# Designing a minibinder against a Corynebacterium mycoredoxin

The site on this mycoredoxin, from an unclassified Corynebacterium, poses a problem of mixed chemistry. Tryptophan, proline and phenylalanine offer nonpolar surface, but they sit among arginines, asparagines and loop backbone that are at home in water. A binder has to cover the greasy parts without stranding the polar ones.

Target sequence: MSNMTVFYADWCPFCRNLLRGLRGANIPFELVDVDRDAEASEWVKSVNGGNRVVPTVRYADNTTATNPSLAQVQEKLAQLS

Starting binder, a helical chain of 74 residues: SKGDSPEQTMRKMEIFMQQMADKIIEAGVDDDTRDEYIDHTVQQAAYNAGVPPTKRGLRALKKRLREILKEKLN

Folding the sequences together gives this model.
Amino acid sequence: MSNMTVFYADWCPFCRNLLRGLRGANIPFELVDVDRDAEASEWVKSVNGGNRVVPTVRYADNTTATNPSLAQVQEKLAQLS
Amino acid sequence: SKGDSPEQTMRKMEIFMQQMADKIIEAGVDDDTRDEYIDHTVQQAAYNAGVPPTKRGLRALKKRLREILKEKLN
């Protein structure tokens, strides 16, 4: 299965906090910078009711979570295992 | 959208800031880190509403978000 993707922006403290948690838990993920990827930015808007909200996580089953906590990510990953 | 009145634009930013205020409180961070969250939130609110992120405009949004946070903590 493909890995989880985190859509983020460098200056976003919510993103820094989530990424720190994911790295600390040794959870593999791919990163996409919405400030450098217009297509990704539009996709993030499409799954957030027209708003570009970061962080947005896309799981291997193509479901998404808007600004999730580490605990919410871990719960979802456990469901997918 | 481009068709929003000034009142609708302000309402969109207010709704977004209300939602993000809950996230800021949940994060439980110190004052300096909270200021970073506030700065990010108001810039994102302006971006989503199609409003230019001028210094004067962002300052007004920060003032409003701090009021929202104070209300929610009471």
């Amino acid at each position: 299965m493909s890995n989880m993707t985190v859509f983020y922006a460098d200056w976003c403290p919510f993103c820094r906090n989530l990424l720190r948690g994911l790295r600390g838990a040794n959870i593999p993920f791919e990163l996409v910078d919405v400030d450098r990827d217009a297509e990704a930015s539009e996709w993030v808007k499409s799954v957030n009711g027209g708003n570009r909200v970061v962080p947005t996580v896309r799981y291997a089953d193509n479901t998404t979570a808007t600004n999730p906590s580490l605990a919410q990510v871990q719960e979802k990953l456990a469901q997918l295992s | 959208s481009k068709g929003d009145s000034p009142e609708q634009t302000m309402r969109k930013m207010e709704i977004f800031m209300q939602q993000m205020a809950d996230k800021i409180i949940e994060a439980g961070v110190d004052d300096d880190t909270r200021d970073e969250y506030i700065d990010h939130t108001v810039q994102q609110a302006a971006y989503n509403a199609g409003v230019p992120p001028t210094k004067r405009g962002l300052r007004a949004l920060k003032k409003r978000l701090r009021e929202i946070l104070k209300e929610k903590l009471n």

All structures and binding outcomes here come from computation, not from experiment. Each variant carries one edit and is compared with the running best, which is initially the starting design.

## 1. Y37L

The edit replaces a tyrosine in binder helix 2 with leucine, removing the ring and its hydroxyl. The starting design has no reliable placement on the target, so Y37 has no contacts to cite.

Y37L is predicted to diminish binding and is dropped. The variant's placement is also uncertain, which leaves the loss unexplained.

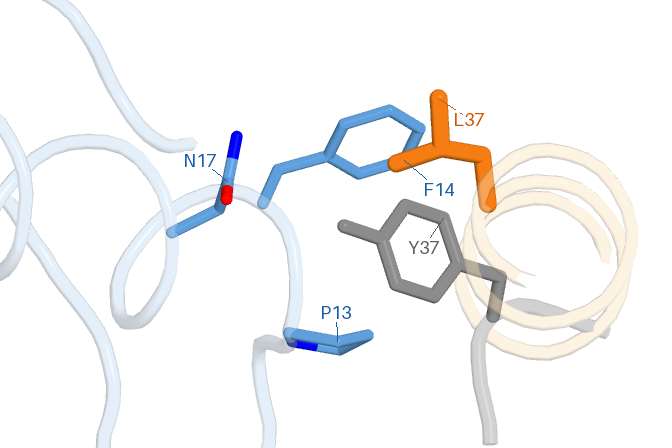
Y37L is shown with target P13, F14 and N17, with the old side chain in gray, the new one in orange and target residues in blue. Only one of the repeated predictions is pictured each time, with dashes for its possible hydrogen bonds; the text goes by what most predictions agree on, which may be fewer bonds.

## 2. Q43P

Further along binder helix 2, glutamine becomes proline. What Q43 touches in the starting design is unknown.

The prediction is diminished binding, so Q43 stays. The model still cannot place the binder. Proline lacks the amide hydrogen that a helix needs for its backbone hydrogen bonds, so it may distort helix 2.

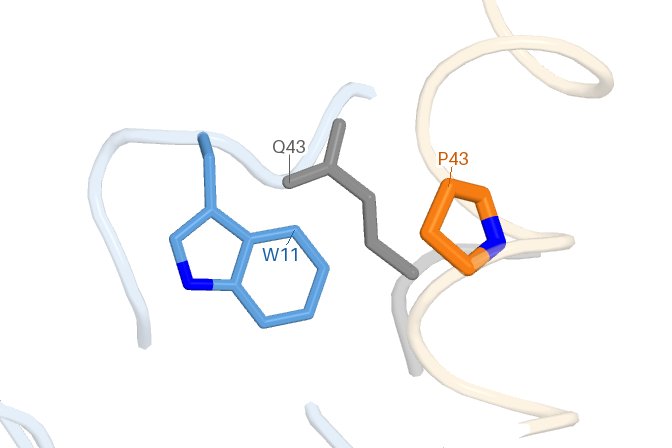
Q43P is shown beside target W11.

## 3. Y37Q

Binder Y37, still without defined contacts, is changed to glutamine, which is polar and flexible.

This edit is also predicted to diminish binding and is discarded. No dependable docking emerges, but keeping a hydrogen-bonding group is apparently not enough to replace tyrosine.

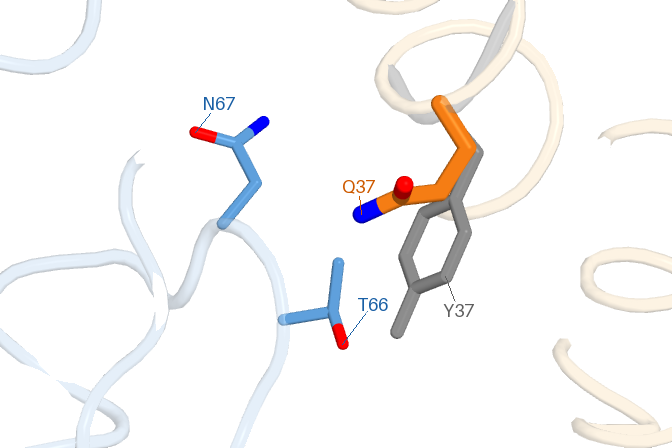
Y37Q is shown with target T66 and N67, with the old binder overlaid on the new pose.

## 4. Y37I

Isoleucine puts a nonpolar, β-branched side chain in place of binder Y37, whose partners remain undefined.

Predicted binding diminishes, and the starting design remains the running best. The complex is again unresolved. Leucine, glutamine and isoleucine all lack a ring, which suggests that tyrosine's broad, flat shape matters, whether for the fold or for the interface.

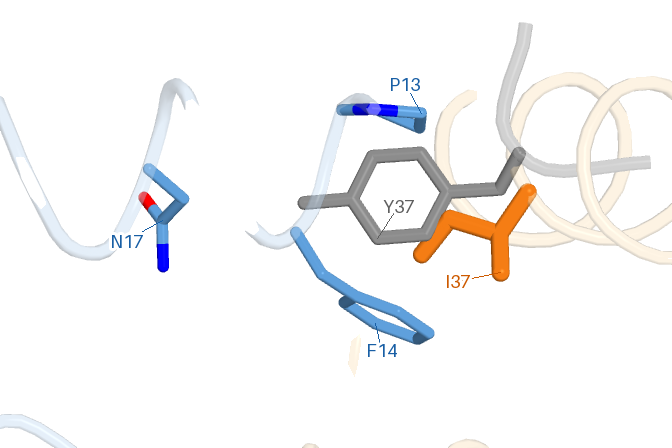
Y37I is shown with target P13, F14 and N17.

## 5. F16I

In binder helix 1, phenylalanine gives way to the smaller isoleucine. F16 has no assignable contacts in the starting design.

F16I is predicted to boost binding and becomes the running best. The binder now takes up a well-defined position, with I16 against N51 in a target loop. The smaller side chain may help this version of the binder settle, though so modest a contact hardly explains the change.

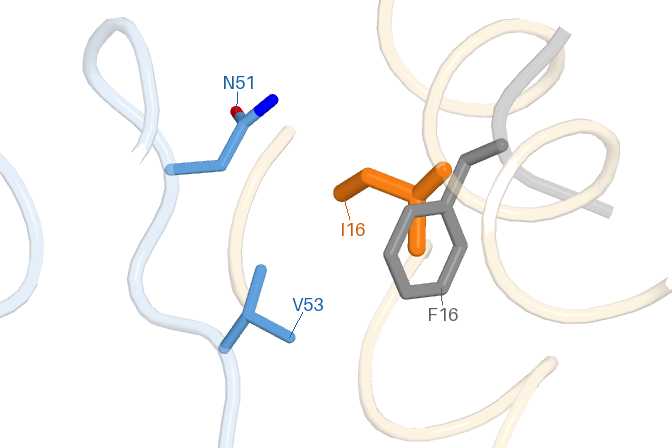
F16I is shown with target N51 and V53.

## 6. K23H

Binder K23, in helix 1, lies against target N67 and hydrogen-bonds to its backbone. The edit substitutes histidine.

With histidine, binding is predicted to diminish, so K23 is retained. The binder's placement becomes uncertain. Lysine carries a hydrogen-bond donor on a long, flexible arm, and the shorter, stiffer histidine probably cannot reach the same backbone carbonyl.

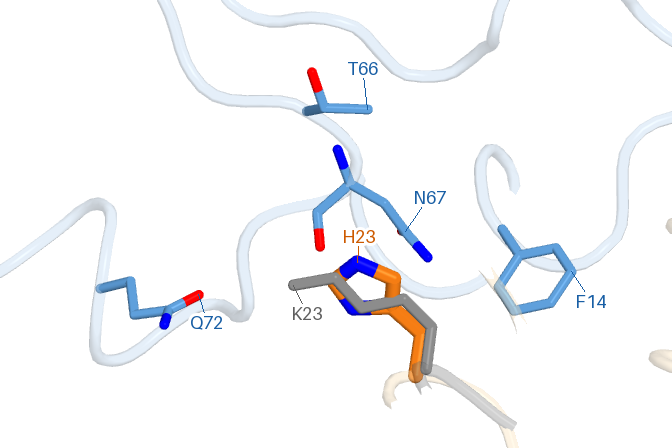
K23H is shown with target F14, T66, N67 and Q72.

## 7. Y47W

Y47, in binder helix 2, rests on target R52. Tryptophan keeps the position aromatic but enlarges it and removes the hydroxyl.

The edit is predicted to diminish binding sharply and is rejected. The model loses its defined docking arrangement. Both rings can lie against arginine in principle, so the likely trouble is fitting the wider indole beside this loop.

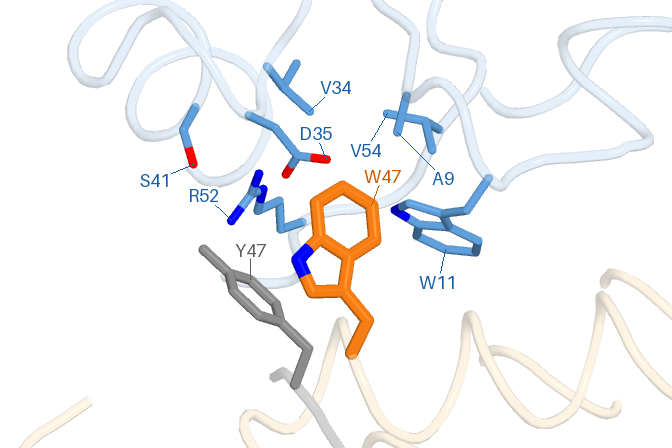
Y47W is shown with nearby target residues including W11, S41, R52 and V54.

## 8. Q44F

Binder Q44, also in helix 2, touches target V53 and forms a hydrogen bond with the backbone of V54. It is replaced by phenylalanine.

Predicted binding diminishes steeply, and Q44 stays. The variant has no trustworthy bound position. A phenyl ring could suit the valine side chains, but it adds bulk and offers the loop's backbone no hydrogen bond, which plausibly accounts for the loss.

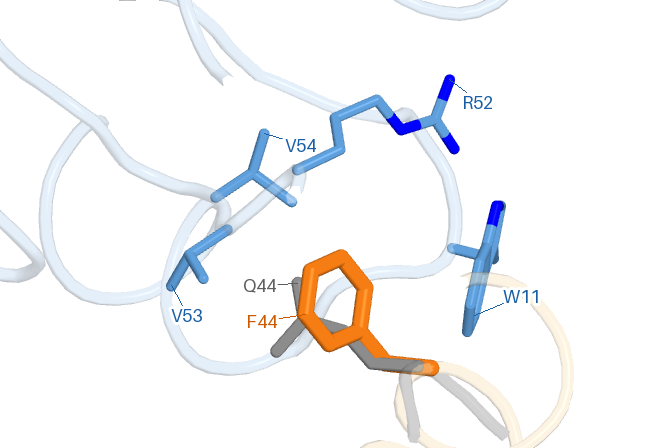
Q44F is shown with target W11, R52, V53 and V54, with the variant superposed on the earlier design's pose.

## 9. E36L

E36, in binder helix 2, forms a salt bridge with target R16 and leans on P13. Leucine is similar in size but uncharged.

E36L is predicted to diminish binding greatly and is not kept. The binder no longer docks in a definite way. Leucine might still cover the proline, but it cannot pair with arginine, so the missing charge is the probable cause.

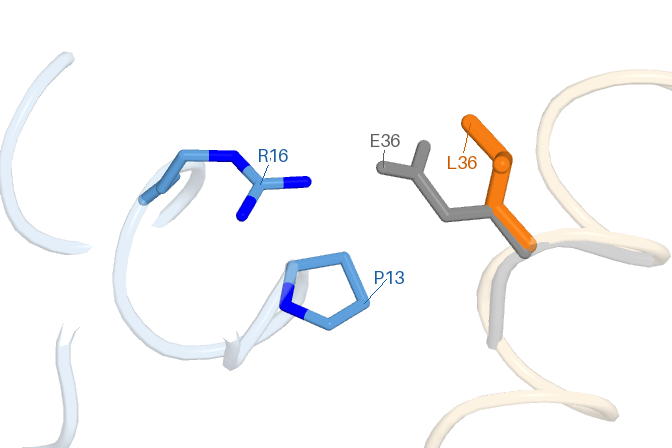
E36L is shown with target P13 and R16, with the variant superposed on the earlier design's pose.

## 10. M20Y

Binder M20, in helix 1, lies against the ring of target F14. The edit installs tyrosine.

Predicted binding is essentially unchanged, and the running best keeps M20. Y20 still contacts F14, and it also reaches target V53 and hydrogen-bonds to the V54 backbone. Meanwhile binder Q44 loses its own bond to that backbone, and binder N48 loses contact with target R52. The gains and losses appear to cancel, so a new contact has to be weighed against what it displaces.

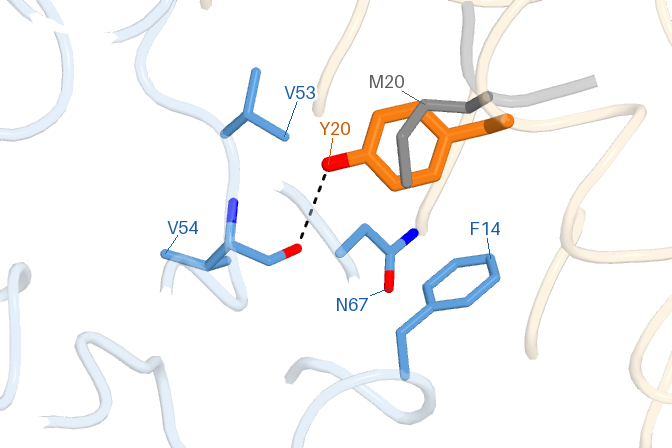
M20Y is shown with target F14, V53, V54 and N67.

## 11. H40V

H40, in binder helix 2, sits against target C12, P13 and F14, where a loop runs into a helix. Valine is smaller and entirely nonpolar.

Binding is predicted to diminish substantially, so the edit is dropped. No reliable complex is modelled. Valine is probably too short to span the patch that the flat histidine ring covers.

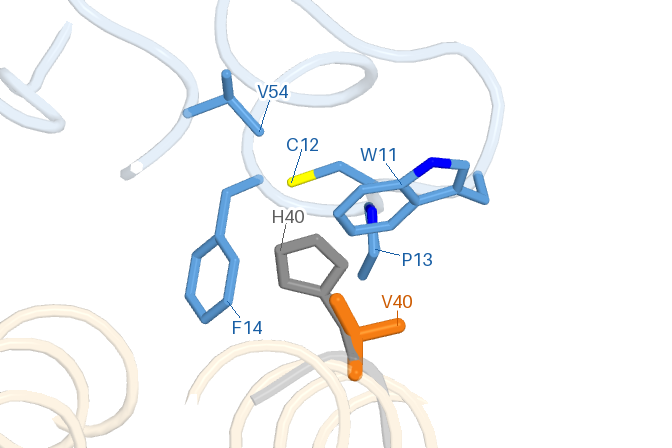
H40V is shown with target W11, C12, P13, F14 and V54.

## 12. H40F

The same binder histidine, against target C12, P13 and F14, is changed to phenylalanine, a larger ring without nitrogen atoms.

H40F is predicted to boost binding greatly and joins F16I in the running best. F40 keeps the histidine's contacts and extends to target W11. This patch is largely nonpolar, so a phenyl ring likely covers it more fully while avoiding the cost of burying polar atoms.

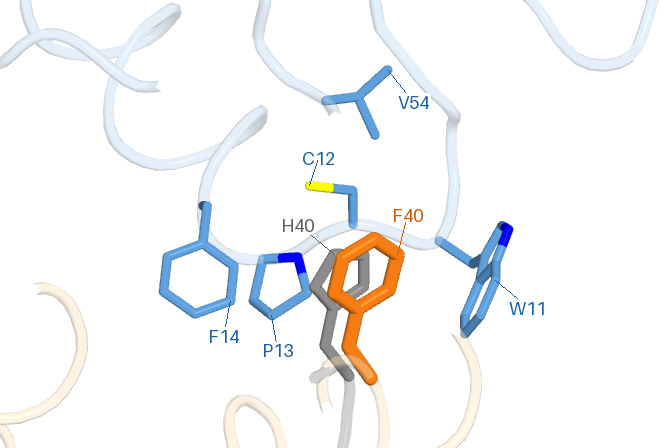
H40F is shown with target W11, C12, P13, F14 and V54.

## 13. I24V

Binder I24, in helix 1, contacts target F14. Valine keeps the branching but is one carbon shorter.

The shorter side chain is predicted to diminish binding, and I24 is retained. V24 still touches F14, so a change of partner does not explain the result. Isoleucine may simply fill the space against the ring more snugly.

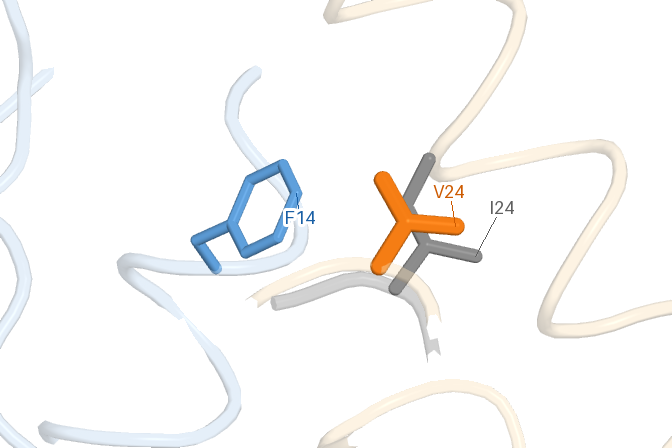
I24V is shown beside target F14.

## 14. D31E

D31, in binder helix 2, makes no lasting contact with the target. Glutamate lengthens the side chain and preserves its charge.

The prediction shows no real change in binding, and D31 stays. E31 also remains clear of the target, which fits a conservative swap away from the interface.

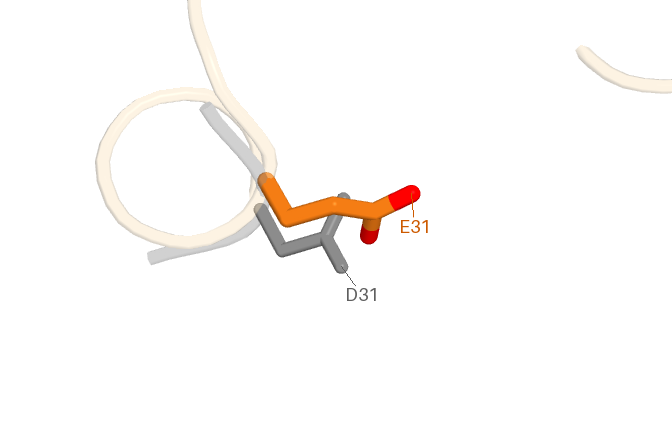
D31E is shown with no target residue near enough to draw.

## 15. F40L

Binder F40 covers target W11, C12, P13 and F14. Leucine keeps the position hydrophobic but removes the ring.

Predicted binding diminishes heavily, so F40 remains. The docking becomes uncertain, as it does with valine. Both ring-bearing residues tried here support a defined complex and neither aliphatic one does, which suggests that the patch needs a flat face as well as nonpolar character.

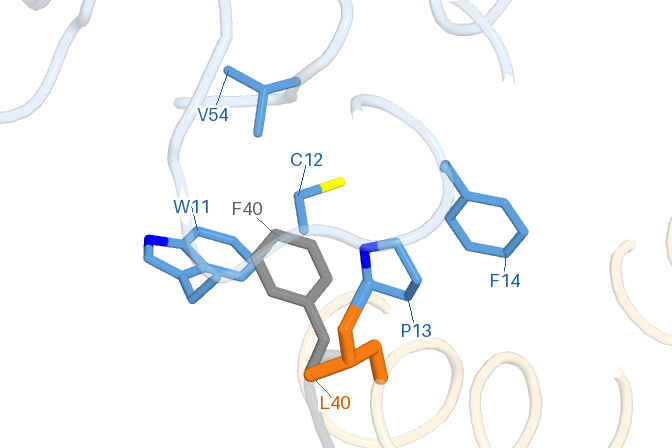
F40L is shown with target W11, C12, P13, F14 and V54.

## 16. G57L

G57 lies in binder helix 3 and has no persistent contact with the target. The edit gives it a leucine side chain.

G57L is predicted to boost binding and is carried forward. L57 does not engage the target either, but contacts shift in helix 2. Binder Q44 moves its hydrogen bond from the backbone of target V54 to that of R52, and binder Y47 gains contact with target K45. Leucine favors a helix more than glycine does, so it may steady the fold and indirectly adjust the binding face.

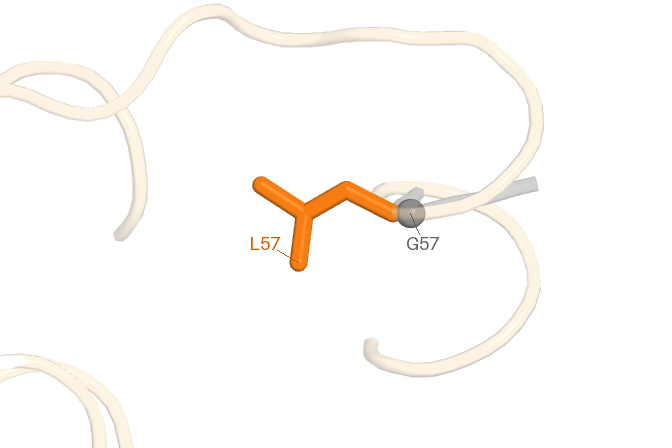
G57L is shown with no target residue within drawing range.

## 17. I16F

Binder I16 now only grazes target N51. The edit restores the original phenylalanine, this time alongside F40 and L57.

Predicted binding stays about level, and the running best keeps I16. F16 brushes target N51 and V53 without packing firmly on either. The earlier advantage of isoleucine therefore seems to depend on context, perhaps fading once other residues hold the binder in place.

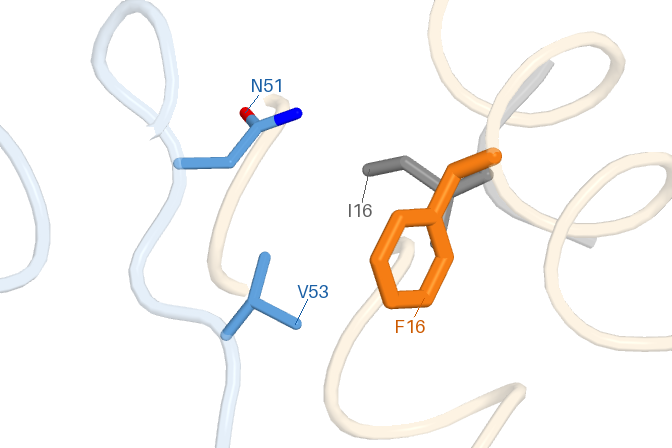
I16F is shown with target N51 and V53.

## The resulting design

The best design overall carries F16I, H40F and G57L. Together they are predicted to boost binding greatly over the start, and the interface is modelled with confidence.

Final sequence: SKGDSPEQTMRKMEIIMQQMADKIIEAGVDDDTRDEYIDFTVQQAAYNAGVPPTKRLLRALKKRLREILKEKLN

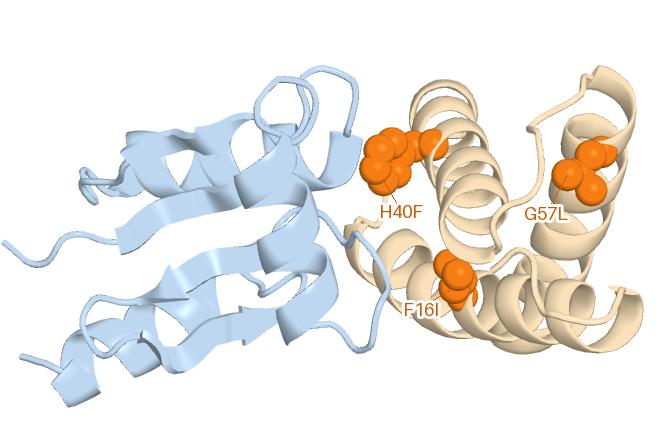
The whole final complex is shown with the target in pale blue, the binder in pale orange and the side chains that differ from the start as orange spheres.

## What this target wants from a binder

The predictions favor a nonpolar aromatic ring at binder position 40, spread across target W11, C12, P13 and F14. Binder M20, K23, I24 and Y37 also gather around F14, with Y37 covering P13 and Q43 lying against W11. Isoleucine is preferred to valine at 24, while 20 accepts methionine or tyrosine. The ring at 37 looks worth keeping, although its replacements are tested only in the poorly placed starting design.

Around that center, the models favor specific polar partners: an acid at binder 36 for target R16, a long donor at 23 for the N67 backbone, and amides at 44 and 48 for the R52 backbone. Tyrosine at 47 suits target K45 and R52. Leucine at 57 appears to help indirectly, and positions 16 and 31 tolerate the swaps tried once F40 is present.

The predictions argue against aliphatic residues at 40, nonpolar replacements at 36 or 44, histidine at 23, tryptophan at 47 and proline at 43.